Client: My target is an HPr-family phosphocarrier from Ectothiorhodospiraceae: MNCQSEEHPQPNQGPTAVASQAMDIVNTLGLHARAAGKFSALAAEFPCQIRVTRGQRTVDGKSVMGLMMLAAGCGSQILVEAEGDQAEEALAALSRLVANGFDEGPGAPSPHPGDKGDD

My starting antibody Fv is: VH: QVQLVQSGAEVKKPGASVKVSCKASGYTFTYRRIHWVRQAPGQGLEWMGRILFEYGITKYAPRLQDRVTMTRDTSTSTVYMELSSLRSEDTAVYYCARDDDLDGIAYWGQGTTVTVSS VL: DVVMTQSPLSLPVTLGQPASISCKSSQSLLDVLGDNNLHWFQQRPGQSPRRLIYKASNRDSGVPDRFSGSGSGTDFTLKISRVEAEDVGVYYCMQSLELPLTFGQGTRLEIK

Computed backbone of the complex, before any changes:
Amino acid sequence: MNCQSEEHPQPNQGPTAVASQAMDIVNTLGLHARAAGKFSALAAEFPCQIRVTRGQRTVDGKSVMGLMMLAAGCGSQILVEAEGDQAEEALAALSRLVANGFDEGPGAPSPHPGDKGDD
Amino acid sequence: QVQLVQSGAEVKKPGASVKVSCKASGYTFTYRRIHWVRQAPGQGLEWMGRILFEYGITKYAPRLQDRVTMTRDTSTSTVYMELSSLRSEDTAVYYCARDDDLDGIAYWGQGTTVTVSS
Amino acid sequence: DVVMTQSPLSLPVTLGQPASISCKSSQSLLDVLGDNNLHWFQQRPGQSPRRLIYKASNRDSGVPDRFSGSGSGTDFTLKISRVEAEDVGVYYCMQSLELPLTFGQGTRLEIK
């Protein structure tokens, strides 16, 4: 969080690189243990802070236990916020993972490793 | 089938650099981490680092971080590993391998032999 | 770094007999999801490594059922119920809980 010296104050100036995106949970099991593991592992690749909110609960996007506590089932929506370096890249990556149902496919349990292909 | 195809064998002198390529066949690298693992003659496996393909984000083994660089070319589905300031102990077979998310390293390339000799 | 220690390092086995390989880690590989982040690889002579077992006990696709993995925490075992000639090679355990990823020293399986 910083206060920038600007020659002309602007009503929409932000102090840091904060980005946010709503993401729909599409896999049958939702944001369960394995899906939360994939989300947090991908989030940990980025240096930015990542927060995930469902309803009134906000958790660390890099925490598997935090993500599981959201209890975000199939058909629910989460808000993902990223603040700091590479925030937009983090959201793009996480959005693709979530939209692909955490590589479990819509309506399917967790796939076995190895033989799956990406579309 | 899924295949990782690596560039051919290299012979280098101490102090030089080597750049090994690894190209995916049969699927894309999207959302995947590509690891590099090396094996000196008659020795075990040593993890060198990995790259998150789509975004170019890297993590390197601490022993090698000052000398290793991993990059990728998204248009050709290819990753590269470059090792600088080569020494004779860098003689090894270098493997690329695709990460299988939470289930460890899965698909391995055929290996590239790098020989460092005077 | 997590240290992975395999034993034995050399394992001569009579064809058709069982084989057992131990892998110990310097810290628990059990994660908060209840998974053991321990994987087994086979490297046949002149070939690249091949994953046999992931998450301690899950056989990879195409791996014969004579291979099985067990263990939890710090102590893990790979078993081959009846060794065949094609099983000759070096077997490695690897942990994926923390970076850097680390391998055991390898166990060389030979037919005597």

What is the site like?

Consultant: All structures and binding effects here are predictions, not experimental findings. Numbering is sequential along each chain. The heavy chain covers target Leu42 and Phe46, pairing charges with target Arg34, Glu45, Arg96 and Asp103. The light chain meets target Ala33, Val64 and Met65.

Client: How would heavy-chain R33Y fare against the start?

Consultant: Likely far worse. Heavy-chain Arg33 salt-bridges target Glu45 and hydrogen-bonds to the target's Ala41 backbone. The mutant has no reliable pose, so this background may depend on those contacts.

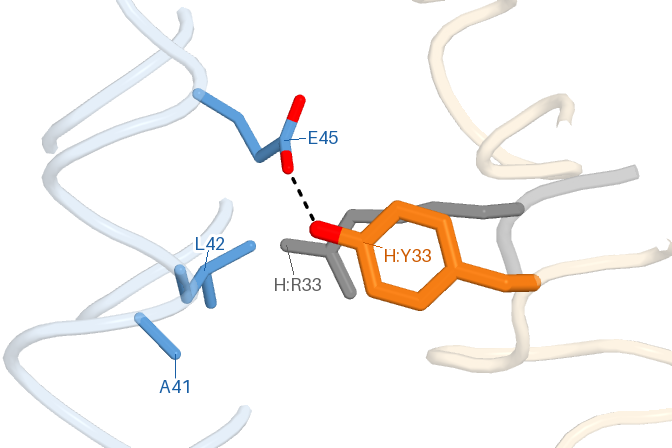
Heavy-chain R33Y near target Ala41, Leu42 and Glu45, with the old side chain gray, the new orange and target residues blue. Here and below, any dashes link polar atoms that lie close in one sampled model; the text counts only contacts that most of the models share.

Client: Is heavy-chain E54S worth pursuing?

Consultant: Not for binding, which is predicted to be about unchanged. Serine gives up the salt bridge to target Arg96 and the pose shifts, suggesting that this charge pair is dispensable.

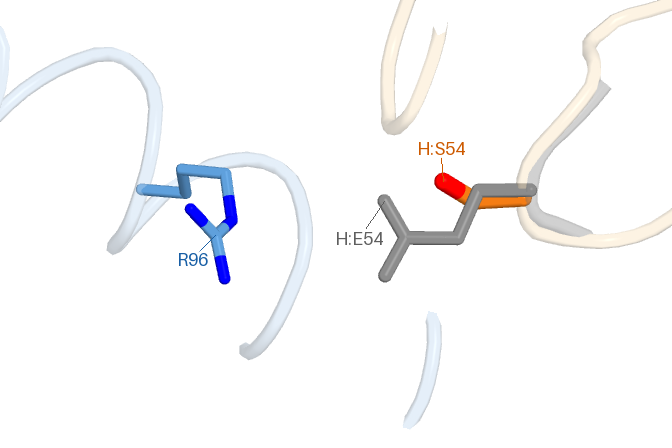
Heavy-chain E54S beside target Arg96.

Client: Can heavy-chain R32S+I57T out-bind the running best?

Consultant: No, it is predicted to fall far short. It removes an arginine paired with target Asp103 and an isoleucine resting against target Phe46. No dependable pose emerges, and either loss could be responsible.

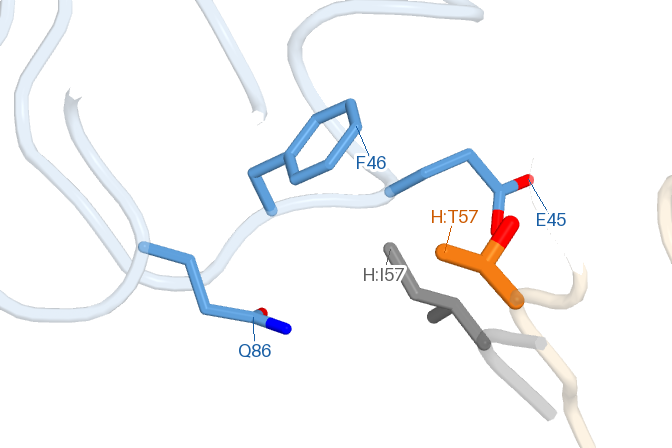
Heavy-chain I57T with target Glu45, Phe46 and Gln86.

Client: Say whether heavy-chain I57K raises binding.

Consultant: It does in the predictions, becoming the running best. Lysine still lies against target Phe46, while also touching target Glu45, hydrogen-bonding to Gln86 and salt-bridging Glu89. Its long hydrocarbon stem and charged tip probably suit this aromatic patch with a polar rim.

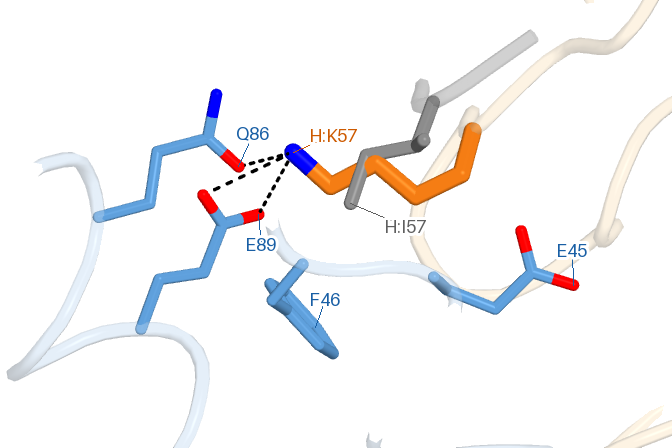
Heavy-chain I57K among target Glu45, Phe46, Gln86 and Glu89.

Client: How would heavy-chain D99E+D100M with light-chain D35E fare?

Consultant: Likely better, and all three carry forward. In CDR-H3, Met100 touches target Pro111 where aspartate touched target His112, while neither new glutamate makes steady contact. Heavy-chain Phe29 gains packing against target Asp103, Pro109 and Ser110, though heavy-chain Glu54 loses its salt bridge. The loop packing may help, but no single mutation can be credited.

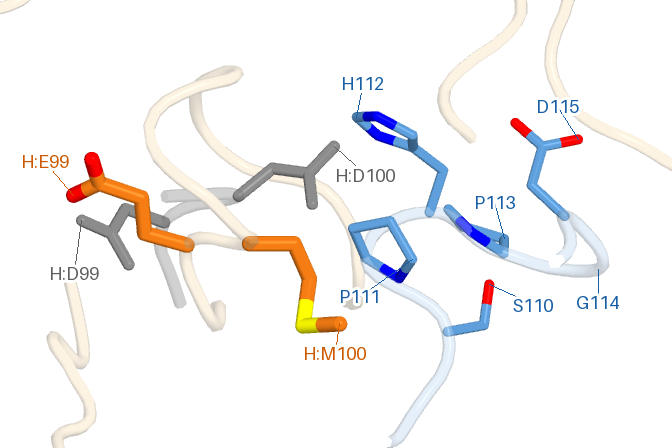
Heavy-chain D99E+D100M beside target Ser110 through Asp115.

Client: Is heavy-chain L102N worth pursuing?

Consultant: No, its predicted binding is far worse, with no settled pose. This CDR-H3 leucine lies on the target helix at Gly37 and Lys38. Glycine leaves room for a nonpolar side chain, which polar asparagine probably replaces poorly.

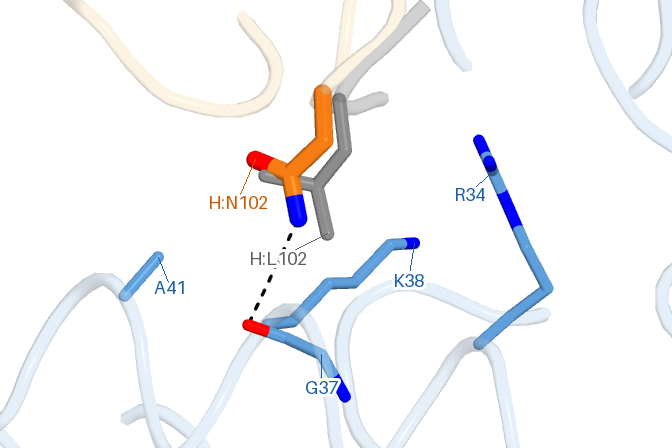
Heavy-chain L102N with target Arg34, Gly37, Lys38 and Ala41.

Client: Can heavy-chain F29N+R33Y out-bind the running best?

Consultant: Yes, it is predicted to, and takes its place. In CDR-H1, Asn29 keeps phenylalanine's contact with target Asp103 but releases target Pro109 through Pro111. Heavy-chain Tyr33 replaces the salt bridge to target Glu45 with packing and a hydrogen bond, and heavy-chain Tyr55 reaches target Leu42. R33Y alone fares badly in the starting design, so its effect apparently depends on F29N or the other accumulated mutations.

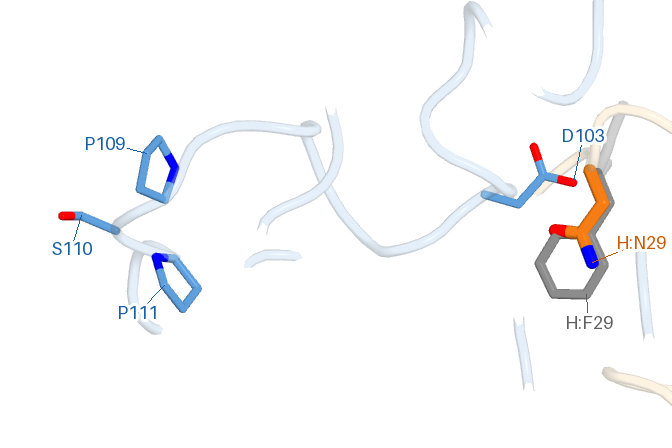
Heavy-chain F29N near target Asp103, Pro109, Ser110 and Pro111.

Client: Does heavy-chain Y33N+E54W raise binding?

Consultant: It doesn't; it sharply lowers predicted binding. Tryptophan reaches target Arg96, which the glutamate no longer holds, but asparagine loses tyrosine's grip on target Glu45 and the pose moves. Asparagine may be too short, though tryptophan's bulk could also contribute.

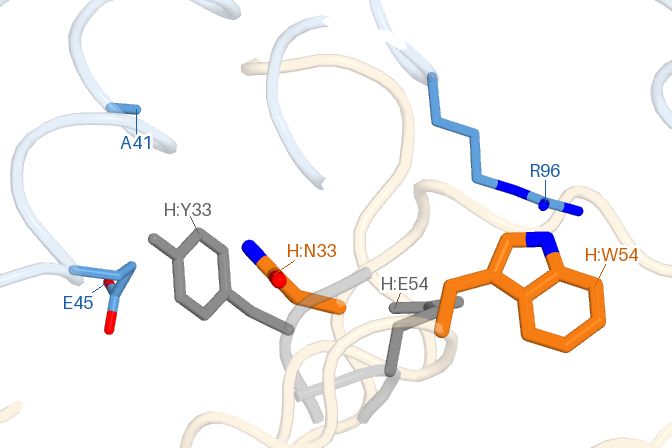
Heavy-chain Y33N+E54W with target Ala41, Glu45 and Arg96.

Client: Were the binder to carry heavy-chain G26L+E54D and light-chain L33F, how would it fare?

Consultant: Likely far worse. Heavy-chain position 26 stays out of contact, heavy-chain Asp54 gains a salt bridge to target Arg96, and light-chain Phe33 covers target Ala33, Val64 and Met68 as leucine does. The pose shifts and heavy-chain Thr30 loses its hydrogen bond to target Asn100, but the contacts don't readily explain so large a drop.

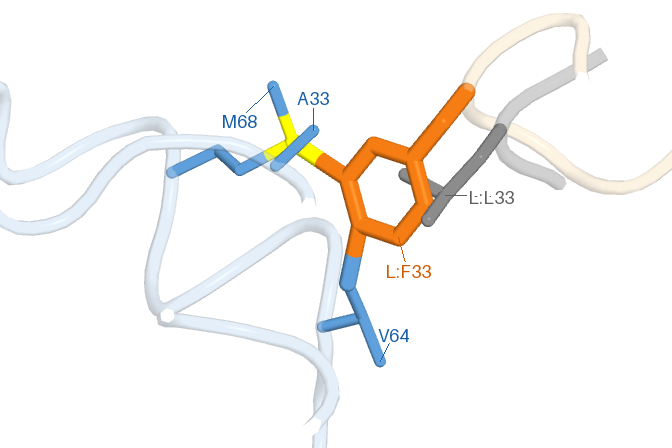
Light-chain L33F against target Ala33, Val64 and Met68.

Client: Is heavy-chain Y31E+K57L worth pursuing?

Consultant: No, it is expected to bind far worse and cannot be placed reliably. Heavy-chain Tyr31 nestles against target Lys38, Leu42 and Leu97 and hydrogen-bonds to that lysine's backbone. Glutamate probably suits this largely nonpolar surface poorly, while leucine cannot keep heavy-chain Lys57's hydrogen bond to target Gln86.

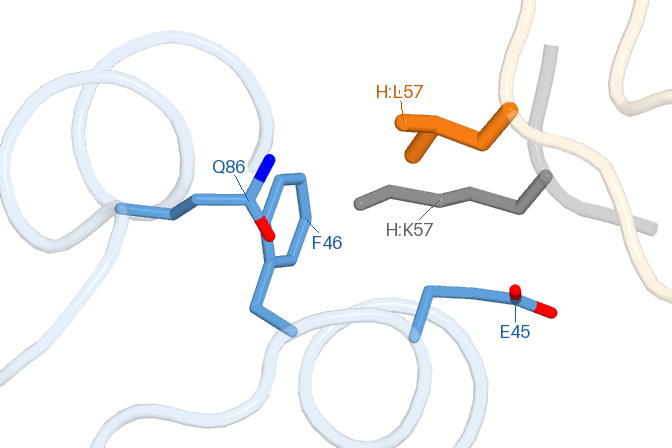
Heavy-chain K57L near target Glu45, Phe46 and Gln86.

Client: Can heavy-chain Y31E alone out-bind the running best?

Consultant: No, its computed binding falls short. Glutamate keeps none of tyrosine's contacts, the pose shifts, and heavy-chain Thr30 loses hydrogen bonds to target Asn100 and Asp103. The drop is smaller than the double mutant's, suggesting that K57L does additional harm there.

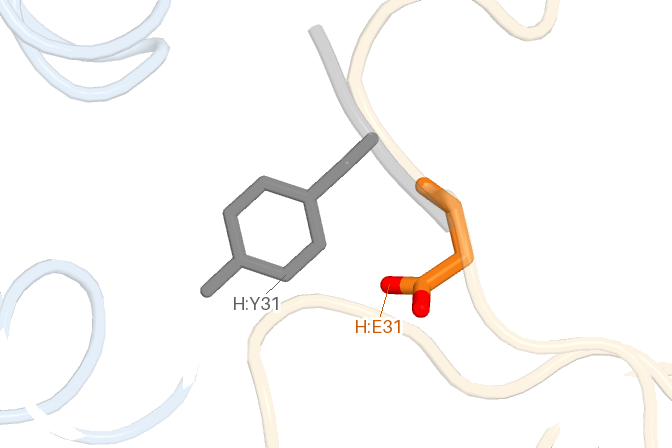
Heavy-chain Y31E, with the old binder laid onto the new pose and no target residue close enough to draw.

Client: Say whether heavy-chain L52F+L102P+A106V raises binding.

Consultant: It doesn't; modelled binding falls steeply, leaving no trustworthy pose. Heavy-chain Leu52 rests on target Glu45, heavy-chain Leu102 covers target Gly37, Lys38 and Ala41, and heavy-chain Ala106 has no steady contact. Phenylalanine might crowd the interface or proline distort CDR-H3, but their effects cannot be separated.

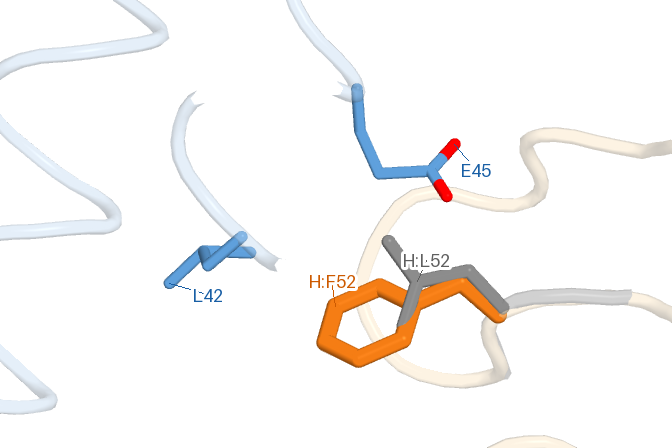
Heavy-chain L52F laid onto the earlier design's pose, near target Leu42 and Glu45.

Client: How would heavy-chain N29S with light-chain G34L+N36H fare?

Consultant: Likely better, making it the running best. Serine only grazes target Asp103, where asparagine packs, and neither CDR-L1 position has steady target contact before or after. The contacts don't explain the gain; a change in loop shape is one possibility.

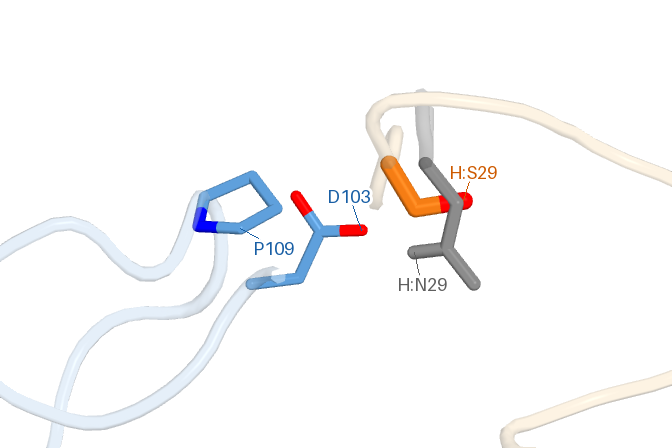
Heavy-chain N29S near target Asp103 and Pro109.

Client: Is heavy-chain T30Y+L52E with light-chain V32I worth pursuing?

Consultant: No, predicted binding is far worse, without a credible pose. Heavy-chain Thr30 fits against target Arg96 and Leu97 and hydrogen-bonds to target Asn100 and Asp103, an arrangement tyrosine may be too large to keep. Heavy-chain Glu52 could repel target Glu45, which leucine touches. Light-chain Val32 only brushes target Val64 and Met65, but no mutation here is isolated.

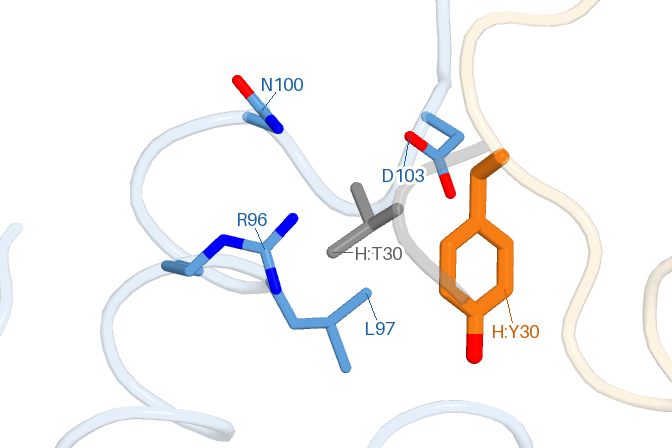
Heavy-chain T30Y laid onto the earlier design's pose, with target Arg96, Leu97, Asn100 and Asp103.

Client: Which design is best overall?

Consultant: The one carrying heavy-chain F29S+R33Y+I57K+D99E+D100M and light-chain G34L+D35E+N36H. It is predicted to bind far better than the start, with a confidently modelled interface: VH: QVQLVQSGAEVKKPGASVKVSCKASGYTSTYRYIHWVRQAPGQGLEWMGRILFEYGKTKYAPRLQDRVTMTRDTSTSTVYMELSSLRSEDTAVYYCAREMDLDGIAYWGQGTTVTVSS VL: DVVMTQSPLSLPVTLGQPASISCKSSQSLLDVLLEHNLHWFQQRPGQSPRRLIYKASNRDSGVPDRFSGSGSGTDFTLKISRVEAEDVGVYYCMQSLELPLTFGQGTRLEIK

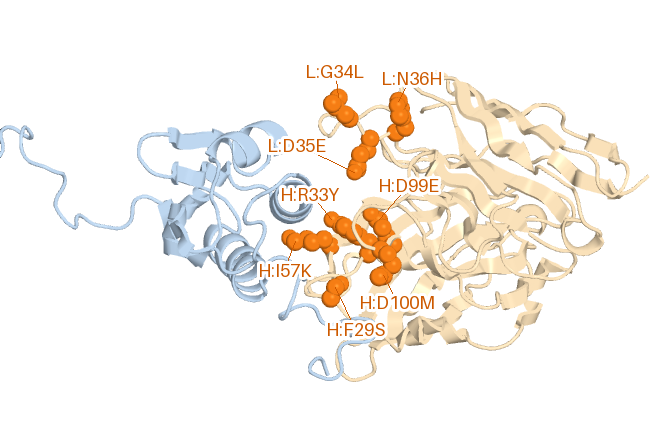
The final complex, with the target pale blue, the binder pale orange and side chains that differ from the start as orange spheres.

Client: What does this target want from a binder?

Consultant: The predictions favor side chains that combine packing with hydrogen bonding. On the heavy chain, that means compact Thr30 by target Asn100 and Asp103, aromatic Tyr31 and Tyr55 around target Leu42, and long, positive Lys57 across target Phe46 toward Gln86. Target Glu45 takes heavy-chain Arg50 and, in this background, heavy-chain Tyr33.

They also favor nonpolar heavy-chain Leu102 over target Gly37, with light-chain Leu33 by target Val64. Acidic groups meet the basic patch: heavy-chain Asp101 pairs with target Lys38, and heavy-chain Asp103 and light-chain Glu35 with target Arg34.

The predictions argue against making heavy-chain Leu102 polar or heavy-chain Tyr31 acidic and, less certainly, against enlarging heavy-chain Thr30 or replacing heavy-chain Leu52. Chasing a salt bridge to target Arg96 appears to offer little.